The target is a tetratrico peptide repeat group 5 domain-containing protein from Alcaligenaceae.

Target sequence: MACDVLRVLAYAQLQNNQPGNALTLLTALGYLDGLDVRSRAMKALAQLRGGAPADALATLQEGTDKGEDMPLFNLIRAQAYMKQGQTTLARAAMQRFVSTRDRAPNLSPKR

Starting nanobody, its residues numbered straight along the chain: QVQLQESGGGLVQAGGSLRLSCAASGTLPYVDGMGWYRQAPGKEREFVATILEDGHTFYADSVKGRFTISRDNAKNTVYLQMNSLKPEDTAVYYCAVIQLLFEVTYYWGQGTQVTVSS

The two are predicted to dock like this:
Amino acid sequence: MACDVLRVLAYAQLQNNQPGNALTLLTALGYLDGLDVRSRAMKALAQLRGGAPADALATLQEGTDKGEDMPLFNLIRAQAYMKQGQTTLARAAMQRFVSTRDRAPNLSPKR
Amino acid sequence: QVQLQESGGGLVQAGGSLRLSCAASGTLPYVDGMGWYRQAPGKEREFVATILEDGHTFYADSVKGRFTISRDNAKNTVYLQMNSLKPEDTAVYYCAVIQLLFEVTYYWGQGTQVTVSS
Repeated sequence: MACDVLRVLAYAQLQNNQPGNALTLLTALGYLDGLDVRSRAMKALAQLRGGAPADALATLQEGTDKGEDMPLFNLIRAQAYMKQGQTTLARAAMQRFVSTRDRAPNLSPKR
Repeated sequence: QVQLQESGGGLVQAGGSLRLSCAASGTLPYVDGMGWYRQAPGKEREFVATILEDGHTFYADSVKGRFTISRDNAKNTVYLQMNSLKPEDTAVYYCAVIQLLFEVTYYWGQGTQVTVSS
């Protein structure tokens, strides 16, 4: 479907370090079908890599307001807060990321 | 496929220093971070330090002030300078490369043994 194509293309654009293109696709996806938790993470990452940390934080907050959560949210927050000079918030977000990652039972090393 | 080669481990007396190195190779379109984890016998792997793509660093409280992570961006190589080593630092140290897309993906090295004697 068209929305599945938008997700695949946005993923490819992020892999090729084209966050502006990824953001355009994910914004269109949001209008057409809404964002699931993974697509929201991709949008926030595109905003962060494109130099818009405040937008990335707002995008993640929309997900949090809907009860969405995943470890990637906290790593993106840490980076976004650091870009804003908010070192205390960045450290707290990183601490949450590390604590969640360390306790997850299905974390298998890729070798 | 990412490959990680660790080096620099060994035996050292308490109070001593070691420097670990880890070179990442293979197809890496974007590296969001590199870091170090460690695993002592009978314990779970724990976070030590990470350096993100923008150069910011984060440390576990147990190593803050003693360990320094740094990165050579031209070579995709990360270093861990370990000073004032304690027997509690004895562990296998694993290098990690971190990619962020729609989830966090870790690529791990084989590990290098660090043993700190009293």

Every structure and every verdict on binding given here was computed, and none was measured.

The first round combined proline 29 to phenylalanine, leucine 100 to isoleucine and phenylalanine 102 to aspartate. This variant was predicted to bind the target more tightly than the starting design. In CDR1, Pro29 had only grazed the target's Gln15, whereas Phe29 packed against it. In CDR3, Ile100 stayed against the target's Leu45, Leu72 and Leu75 but lost a backbone hydrogen bond to Arg49. Asp102 gave up Phe102's contacts with Tyr11, Arg38 and Met42. The binder also shifted, and Val104 left Leu72 and Phe97. The larger aromatic surface at position 29 may have helped, but the three effects cannot be separated. All three substitutions entered the template.

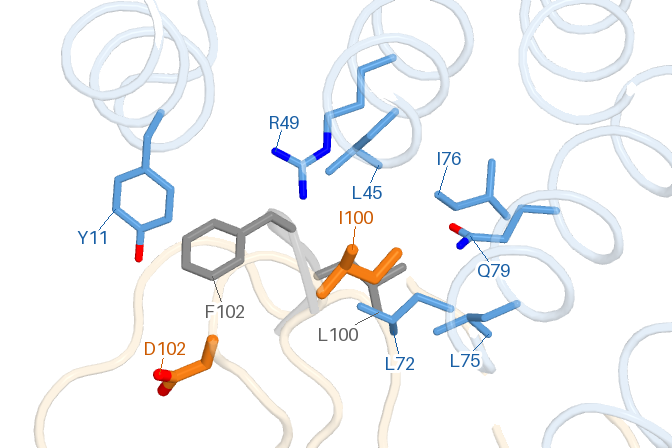
Leucine 100 to isoleucine and phenylalanine 102 to aspartate on the binder, near the target's Tyr11, Leu45, Arg49, Leu72 and Leu75, with the old side chains gray, the new ones orange and the target's residues blue. Dashes in these pictures mark polar contacts in a single prediction; a bond that most other predictions lack is treated as absent in the text.

The second round changed leucine 52 to lysine, tyrosine 106 to phenylalanine and tyrosine 107 to asparagine. The predicted effect on the binder's hold on the target was a much looser one. In the template, Leu52 of CDR2 packed on the target's Met94, Tyr106 of CDR3 lay against Arg101, and Tyr107 just reached Leu107. The variant gave no reliable placement, so its new contacts cannot be read. One likely problem was lysine's charge, a poor match for the greasy side chain of Met94. The template was kept.

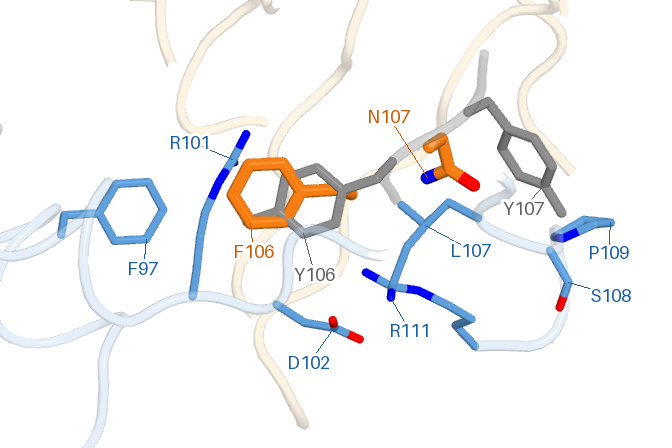
Tyrosine 106 to phenylalanine and tyrosine 107 to asparagine, with the variant laid onto the earlier design's pose, near the target's Phe97, Arg101, Asp102 and Leu107.

Consider next isoleucine 100 to tyrosine with leucine 101 to glycine, both in CDR3. Relative to the template, the predicted affinity was neither raised nor lowered to any clear degree. Tyr100 kept Ile100's contacts with the target's Leu45, Leu72 and Leu75, and added packing and a hydrogen bond to Gln79, plus a backbone hydrogen bond to Gln15. Gly101 lost most of what Leu101 had held: Tyr11, Leu14, Gln15, Met42 and Leu45. The pose moved as well, bringing Asp102 against Tyr11 and Arg38. Perhaps the larger tyrosine made up for the missing leucine side chain. Neither substitution was carried forward.

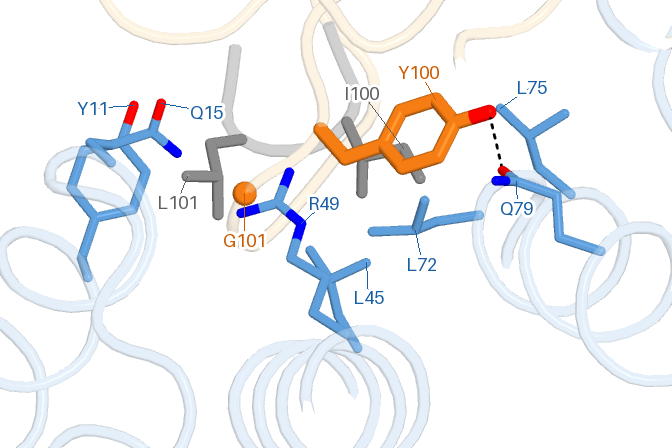
Isoleucine 100 to tyrosine and leucine 101 to glycine, near the target's Tyr11, Gln15, Leu45, Leu72, Leu75 and Gln79.

The fourth round paired isoleucine 100 to tyrosine with tyrosine 106 to methionine. Together they were predicted to push binding downward. Tyr100 again packed on the target's Leu45, Leu72, Leu75 and Gln79, with a hydrogen bond to Gln79, and Met106 still packed on Arg101 as Tyr106 had. Elsewhere, the binder's Val104 regained Leu72 and Phe97, while Trp108 lost Pro105. These contacts do not account for the weaker prediction. The template stayed as it was, with Ile100 and Tyr106.

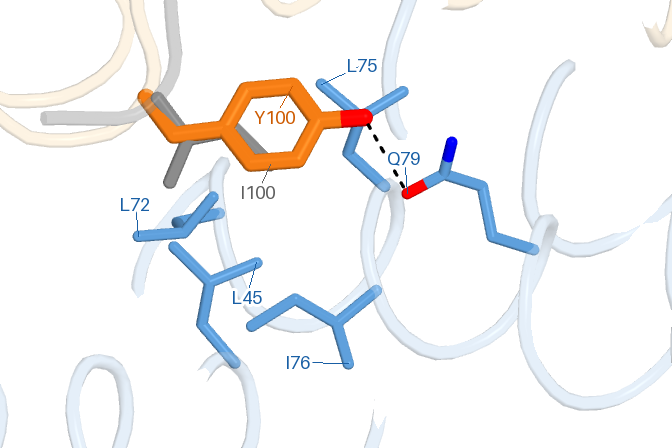
Isoleucine 100 to tyrosine, near the target's Leu45, Leu72, Leu75, Ile76 and Gln79.

The fifth round brought tyrosine 30 to histidine and threonine 105 to tryptophan. Per the model, binding moved upward relative to the template. His30 in CDR1 packed on the target's Arg49, just as Tyr30 had. In CDR3, Thr105 had no steady contact, but Trp105 packed on Pro71, Leu72, Phe97 and Arg101. Ile98 gained Leu75 and Phe97, while Leu101 let go of Tyr11 and Leu45. The broad aromatic surface of Trp105 probably contributed, though histidine's share remains unknown. Both substitutions joined the template.

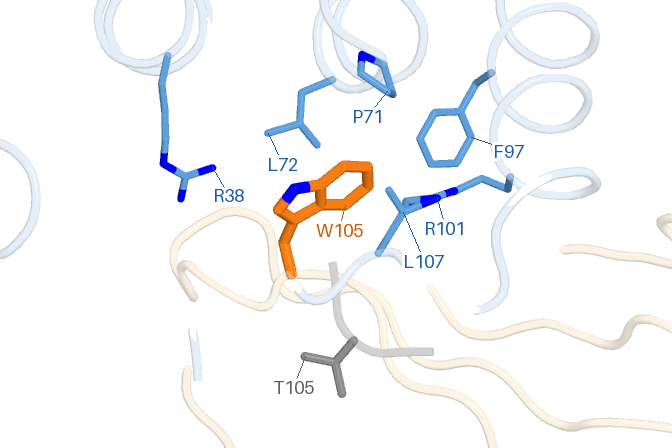
Threonine 105 to tryptophan, with the old binder laid onto the new pose, near the target's Pro71, Leu72, Phe97 and Arg101.

The sixth round carried glutamate 53 to aspartate, glutamate 103 to tyrosine and tyrosine 106 to glutamine. This variant was predicted to bind the target far less tightly than the template. Position 53, in CDR2, had no steady target contact before or after. Tyr103 packed on the target's Arg38 and Met70, where Glu103 had only brushed Arg38, and Gln106 all but lost Arg101. The pose shifted: Ile100 lost its backbone hydrogen bond to Arg38 and its contact with Met42, and Trp105 left Leu72. Removing a negative charge close to Arg38 may have hurt. None of the three was kept.

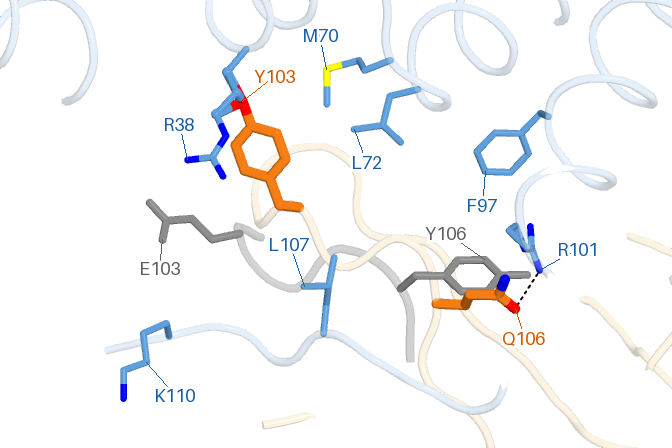
Glutamate 103 to tyrosine and tyrosine 106 to glutamine, near the target's Arg38, Met70, Phe97 and Arg101.

The seventh round changed glycine 33 to alanine and tyrosine 106 to serine. The computed effect was a tighter hold on the target. Position 33, in CDR1, made no steady contact with either residue. At position 106, packing on the target's Arg101 gave way to a hydrogen bond with it. Ile98 now also reached Arg101, and Leu101 regained Leu45. A short polar side chain may suit this spot beside Arg101, although alanine 33 could have contributed too. Both substitutions were carried forward.

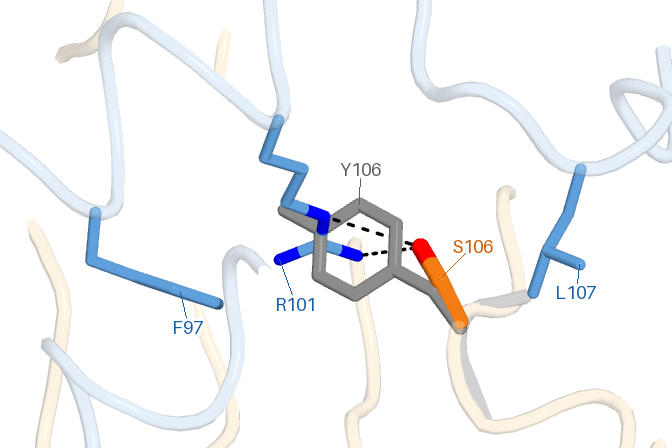
Tyrosine 106 to serine, near the target's Phe97, Arg101 and Leu107.

Consider now leucine 101 to phenylalanine together with tyrosine 107 to lysine. Relative to the template, the predicted affinity was lowered by a wide margin. Leu101 had packed on the target's Leu14, Gln15 and Leu45 and made a backbone hydrogen bond to Arg38. Phe101 packed on Tyr11, Leu14 and Met42 without that bond, and the neighboring backbone bonds from Ile100 and Asp102 to Arg38 vanished too. Lys107 had no steady contact, where Tyr107 had just touched Arg101. The bulk of phenylalanine may have disturbed this stretch of CDR3. The template was unchanged.

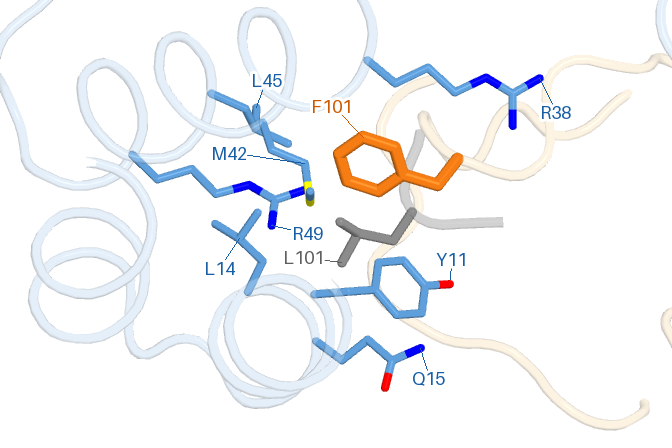
Leucine 101 to phenylalanine, near the target's Tyr11, Leu14, Gln15, Arg38, Met42 and Leu45.

The ninth round held three CDR3 substitutions: isoleucine 98 to leucine, aspartate 102 to tryptophan and tryptophan 105 to tyrosine. Together they were predicted to push binding sharply downward. Leu98 kept the target's Phe97 but lost Leu75 and Arg101. Trp102 merely skimmed Gln15, and the backbone hydrogen bond that Asp102 had made to Arg38 was gone, as was Ile100's. Tyr105 lost Pro71, Leu72 and Phe97 altogether. Tyrosine's smaller aromatic surface may have been too little to replace tryptophan. All three were dropped.

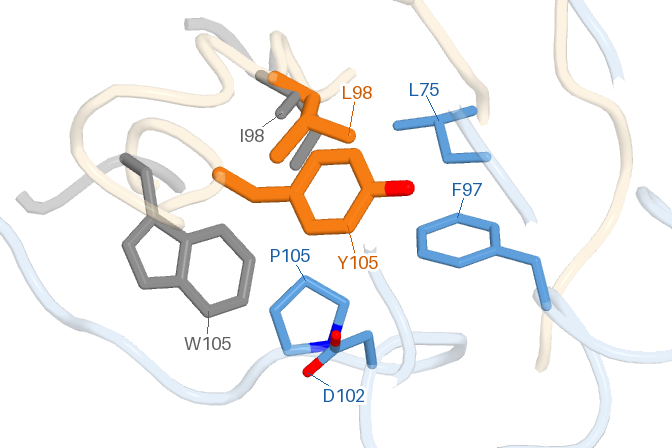
Tryptophan 105 to tyrosine and isoleucine 98 to leucine, with the old binder laid onto the new pose, near the target's Leu75, Phe97, Asp102 and Pro105.

The tenth round joined aspartate 32 to tyrosine, isoleucine 98 to leucine and isoleucine 100 to alanine. Per the model, binding moved far downward relative to the template. Asp32 of CDR1 had formed a salt bridge with the target's Arg49; Tyr32 made a hydrogen bond to Gln15 instead. Leu98 only grazed Leu75, Phe97 and Arg101. Ala100 lost Leu45, Leu72 and Leu75 along with the backbone hydrogen bond to Arg38. The pose shifted, and a new salt bridge from Asp54 to Lys83 did not rescue the prediction. Alanine was probably too small to fill Ile100's place. The template stood.

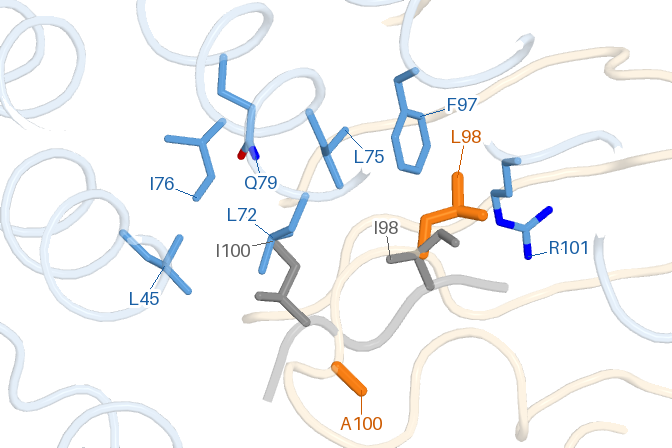
Isoleucine 100 to alanine and isoleucine 98 to leucine, near the target's Leu45, Leu72, Leu75, Phe97 and Arg101.

The eleventh round made histidine 30 to arginine, alanine 96 to leucine and isoleucine 98 to alanine. This variant was predicted to bind the target much less tightly than the template. Arg30 gained a hydrogen bond to the target's Asn17 and still packed on Arg49, but set two positive charges close together. Leu96 lost even the faint touch on Arg101 that Ala96 had. Ala98 barely met Leu75 and Phe97, and no longer reached Arg101. Repulsion between Arg30 and Arg49 is one plausible cost among several. None of these substitutions was retained.

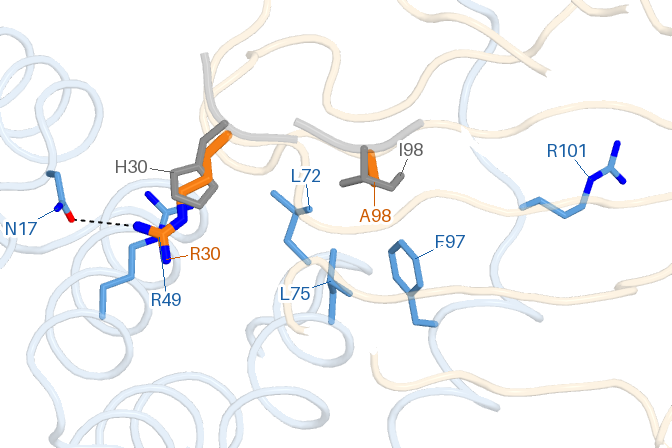
Isoleucine 98 to alanine and histidine 30 to arginine, near the target's Asn17, Arg49, Leu75, Phe97 and Arg101.

The twelfth round changed histidine 56 to serine, isoleucine 98 to valine and valine 104 to asparagine. The predicted effect was a tighter hold on the target. Ser56 in CDR2 packed on the target's Met82, as His56 had. Val98 kept Leu75 and Phe97 while giving up Arg101, and position 104 had no steady contact in either form. Nearby, Ala33 now packed on Leu75 and Trp108 on Asp102, though Leu101 lost Leu45. Valine, only slightly smaller than isoleucine, may have retained enough bulk here. The contacts do not show which substitution mattered most, and all three entered the template.

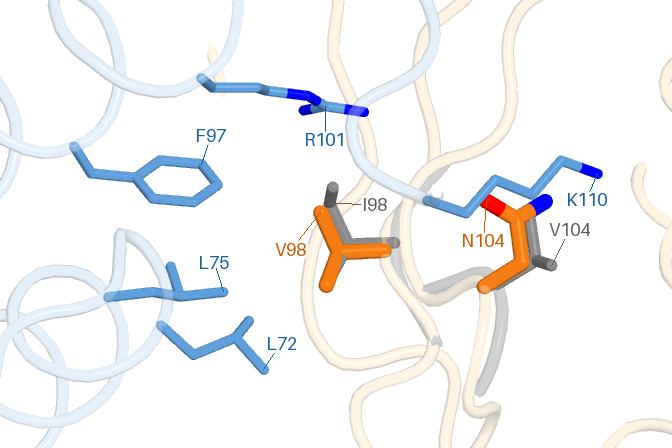
Isoleucine 98 to valine and valine 104 to asparagine, near the target's Leu72, Leu75, Phe97 and Arg101.

Consider serine 56 to isoleucine, phenylalanine 58 to leucine and serine 106 to methionine. Relative to the template, the predicted affinity was lowered. Ile56 packed on the target's Met82 and added Lys83. Leu58, also in CDR2, kept Met82, Ala90 and Arg91 and gained Thr87, but lost Met94. Met106 packed on Phe97 and gave up Ser106's hydrogen bond to Arg101. With a shift in pose, Phe29 left Gln15 and Ala33 left Leu75. Losing the polar partner for Arg101 may have contributed. The template was not altered.

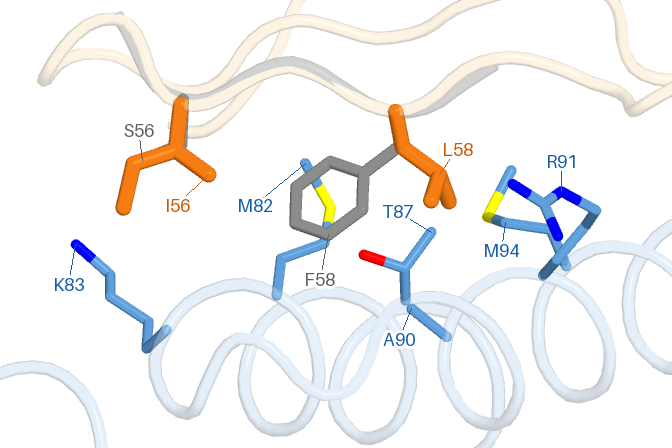
Phenylalanine 58 to leucine and serine 56 to isoleucine, with the old binder laid onto the new pose, near the target's Met82, Lys83, Thr87, Ala90, Arg91 and Met94.

The fourteenth round paired phenylalanine 29 to tyrosine with serine 106 to proline. Together they were predicted to push binding strongly downward. Tyr29 still packed on the target's Gln15, as Phe29 had. Pro106 packed on Arg101 but lacked the hydrogen bond Ser106 had made. Two backbone hydrogen bonds also disappeared, from Val97 to Arg101 and from Asp102 to Arg38, while Leu101 gained one to Tyr11. Proline has no hydroxyl to replace serine's, which may explain part of the loss. Phe29 and Ser106 were kept.

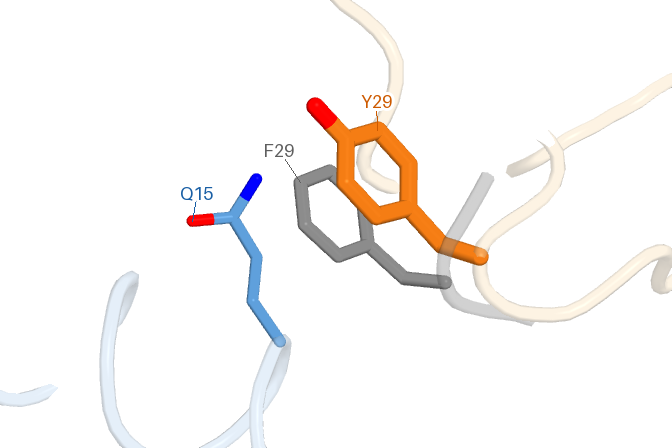
Phenylalanine 29 to tyrosine, near the target's Gln15.

The fifteenth round brought aspartate 32 to serine, leucine 52 to phenylalanine and alanine 96 to isoleucine. Per the model, binding moved far downward relative to the template. Ser32 made no steady contact, so the salt bridge to the target's Arg49 was lost. Phe52 kept Gln79 and gained Leu75 and Met82, but left Met94. Ile96 only brushed Phe97 and Val98. The pose shifted, His30 came away from Arg49, and the binder's Arg45 ended up near the target's Arg101, like charge facing like. Serine's lack of charge at position 32 is a likely part of the cost. The template remained in place.

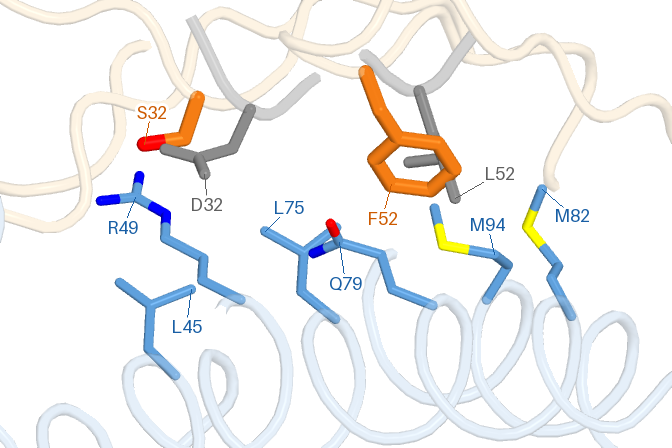
Leucine 52 to phenylalanine and aspartate 32 to serine, near the target's Arg49, Leu75, Gln79, Met82 and Met94.

The sixteenth round combined aspartate 54 to glycine, aspartate 102 to leucine and asparagine 104 to glycine. This variant was predicted to bind the target far less tightly than the template. Gly54 lost a faint touch on the target's Met82, and position 104 stayed without steady contact. Leu102 only grazed Tyr11 and Arg38, and the backbone hydrogen bond from position 102 to Arg38 was gone. Leu101 gained Tyr11 and Leu45, while Ile100 lost Met42. Aspartate's negative charge may suit the neighborhood of Arg38 better than an oily side chain. None of the three was adopted.

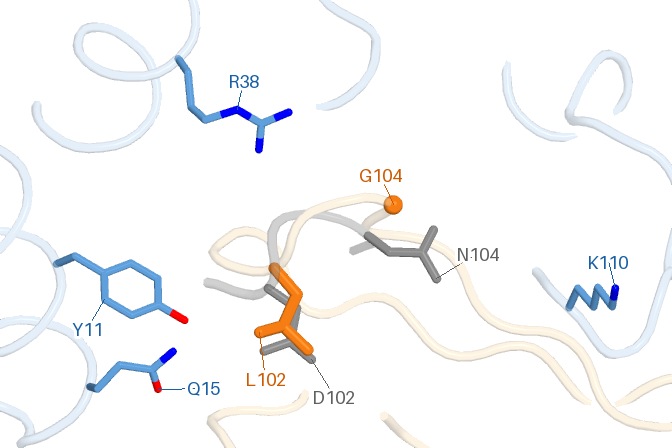
Aspartate 102 to leucine and asparagine 104 to glycine, near the target's Tyr11, Gln15, Arg38 and Lys110.

The best design overall was therefore the twelfth-round variant, predicted to bind far more tightly than the starting nanobody.

Final nanobody: QVQLQESGGGLVQAGGSLRLSCAASGTLFHVDAMGWYRQAPGKEREFVATILEDGSTFYADSVKGRFTISRDNAKNTVYLQMNSLKPEDTAVYYCAVVQILDENWSYWGQGTQVTVSS

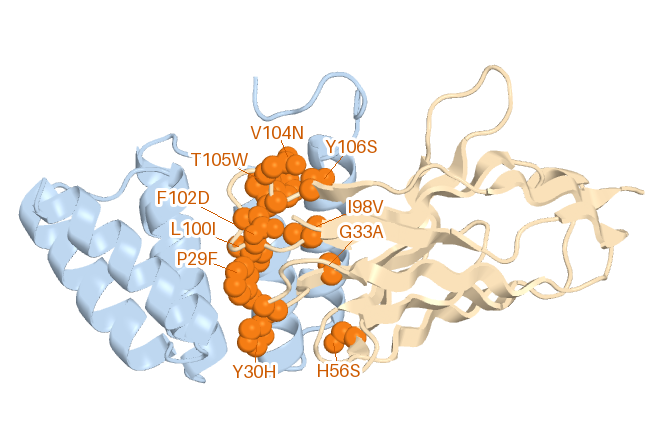
The whole final complex, with the target pale blue, the binder pale orange, and the side chains that differ from the start shown as orange spheres.

The predictions favor a binder that meets this target through a greasy CDR3 core with polar contacts around it. Position 100 wants a mid-sized oily side chain against Leu45, Leu72 and Leu75: isoleucine served well, tyrosine brought no gain, and alanine appeared in a much weaker variant. Position 98 favors valine or isoleucine against Leu75 and Phe97; the variants with leucine or alanine fell far back, always in company. Tryptophan at 105 covers Pro71, Leu72 and Phe97.

The target's arginines call for polar or acidic partners. Asp32 pairs with Arg49, and both variants lacking it were much weaker. Ser106 suits Arg101 better, it seems, than methionine or proline. Asp102 is favored near Arg38, where leucine and tryptophan each came with large losses. Added positive charge beside Arg49 is best avoided.

In CDR2, Leu52 and Phe58 are worth keeping against the ridge formed by Gln79, Met82, Ala90 and Met94, and small Ser56 suffices beside Met82. Phe29 is a sound choice against Gln15. Since every round changed at least two residues, these preferences remain inferences, best tested one substitution at a time.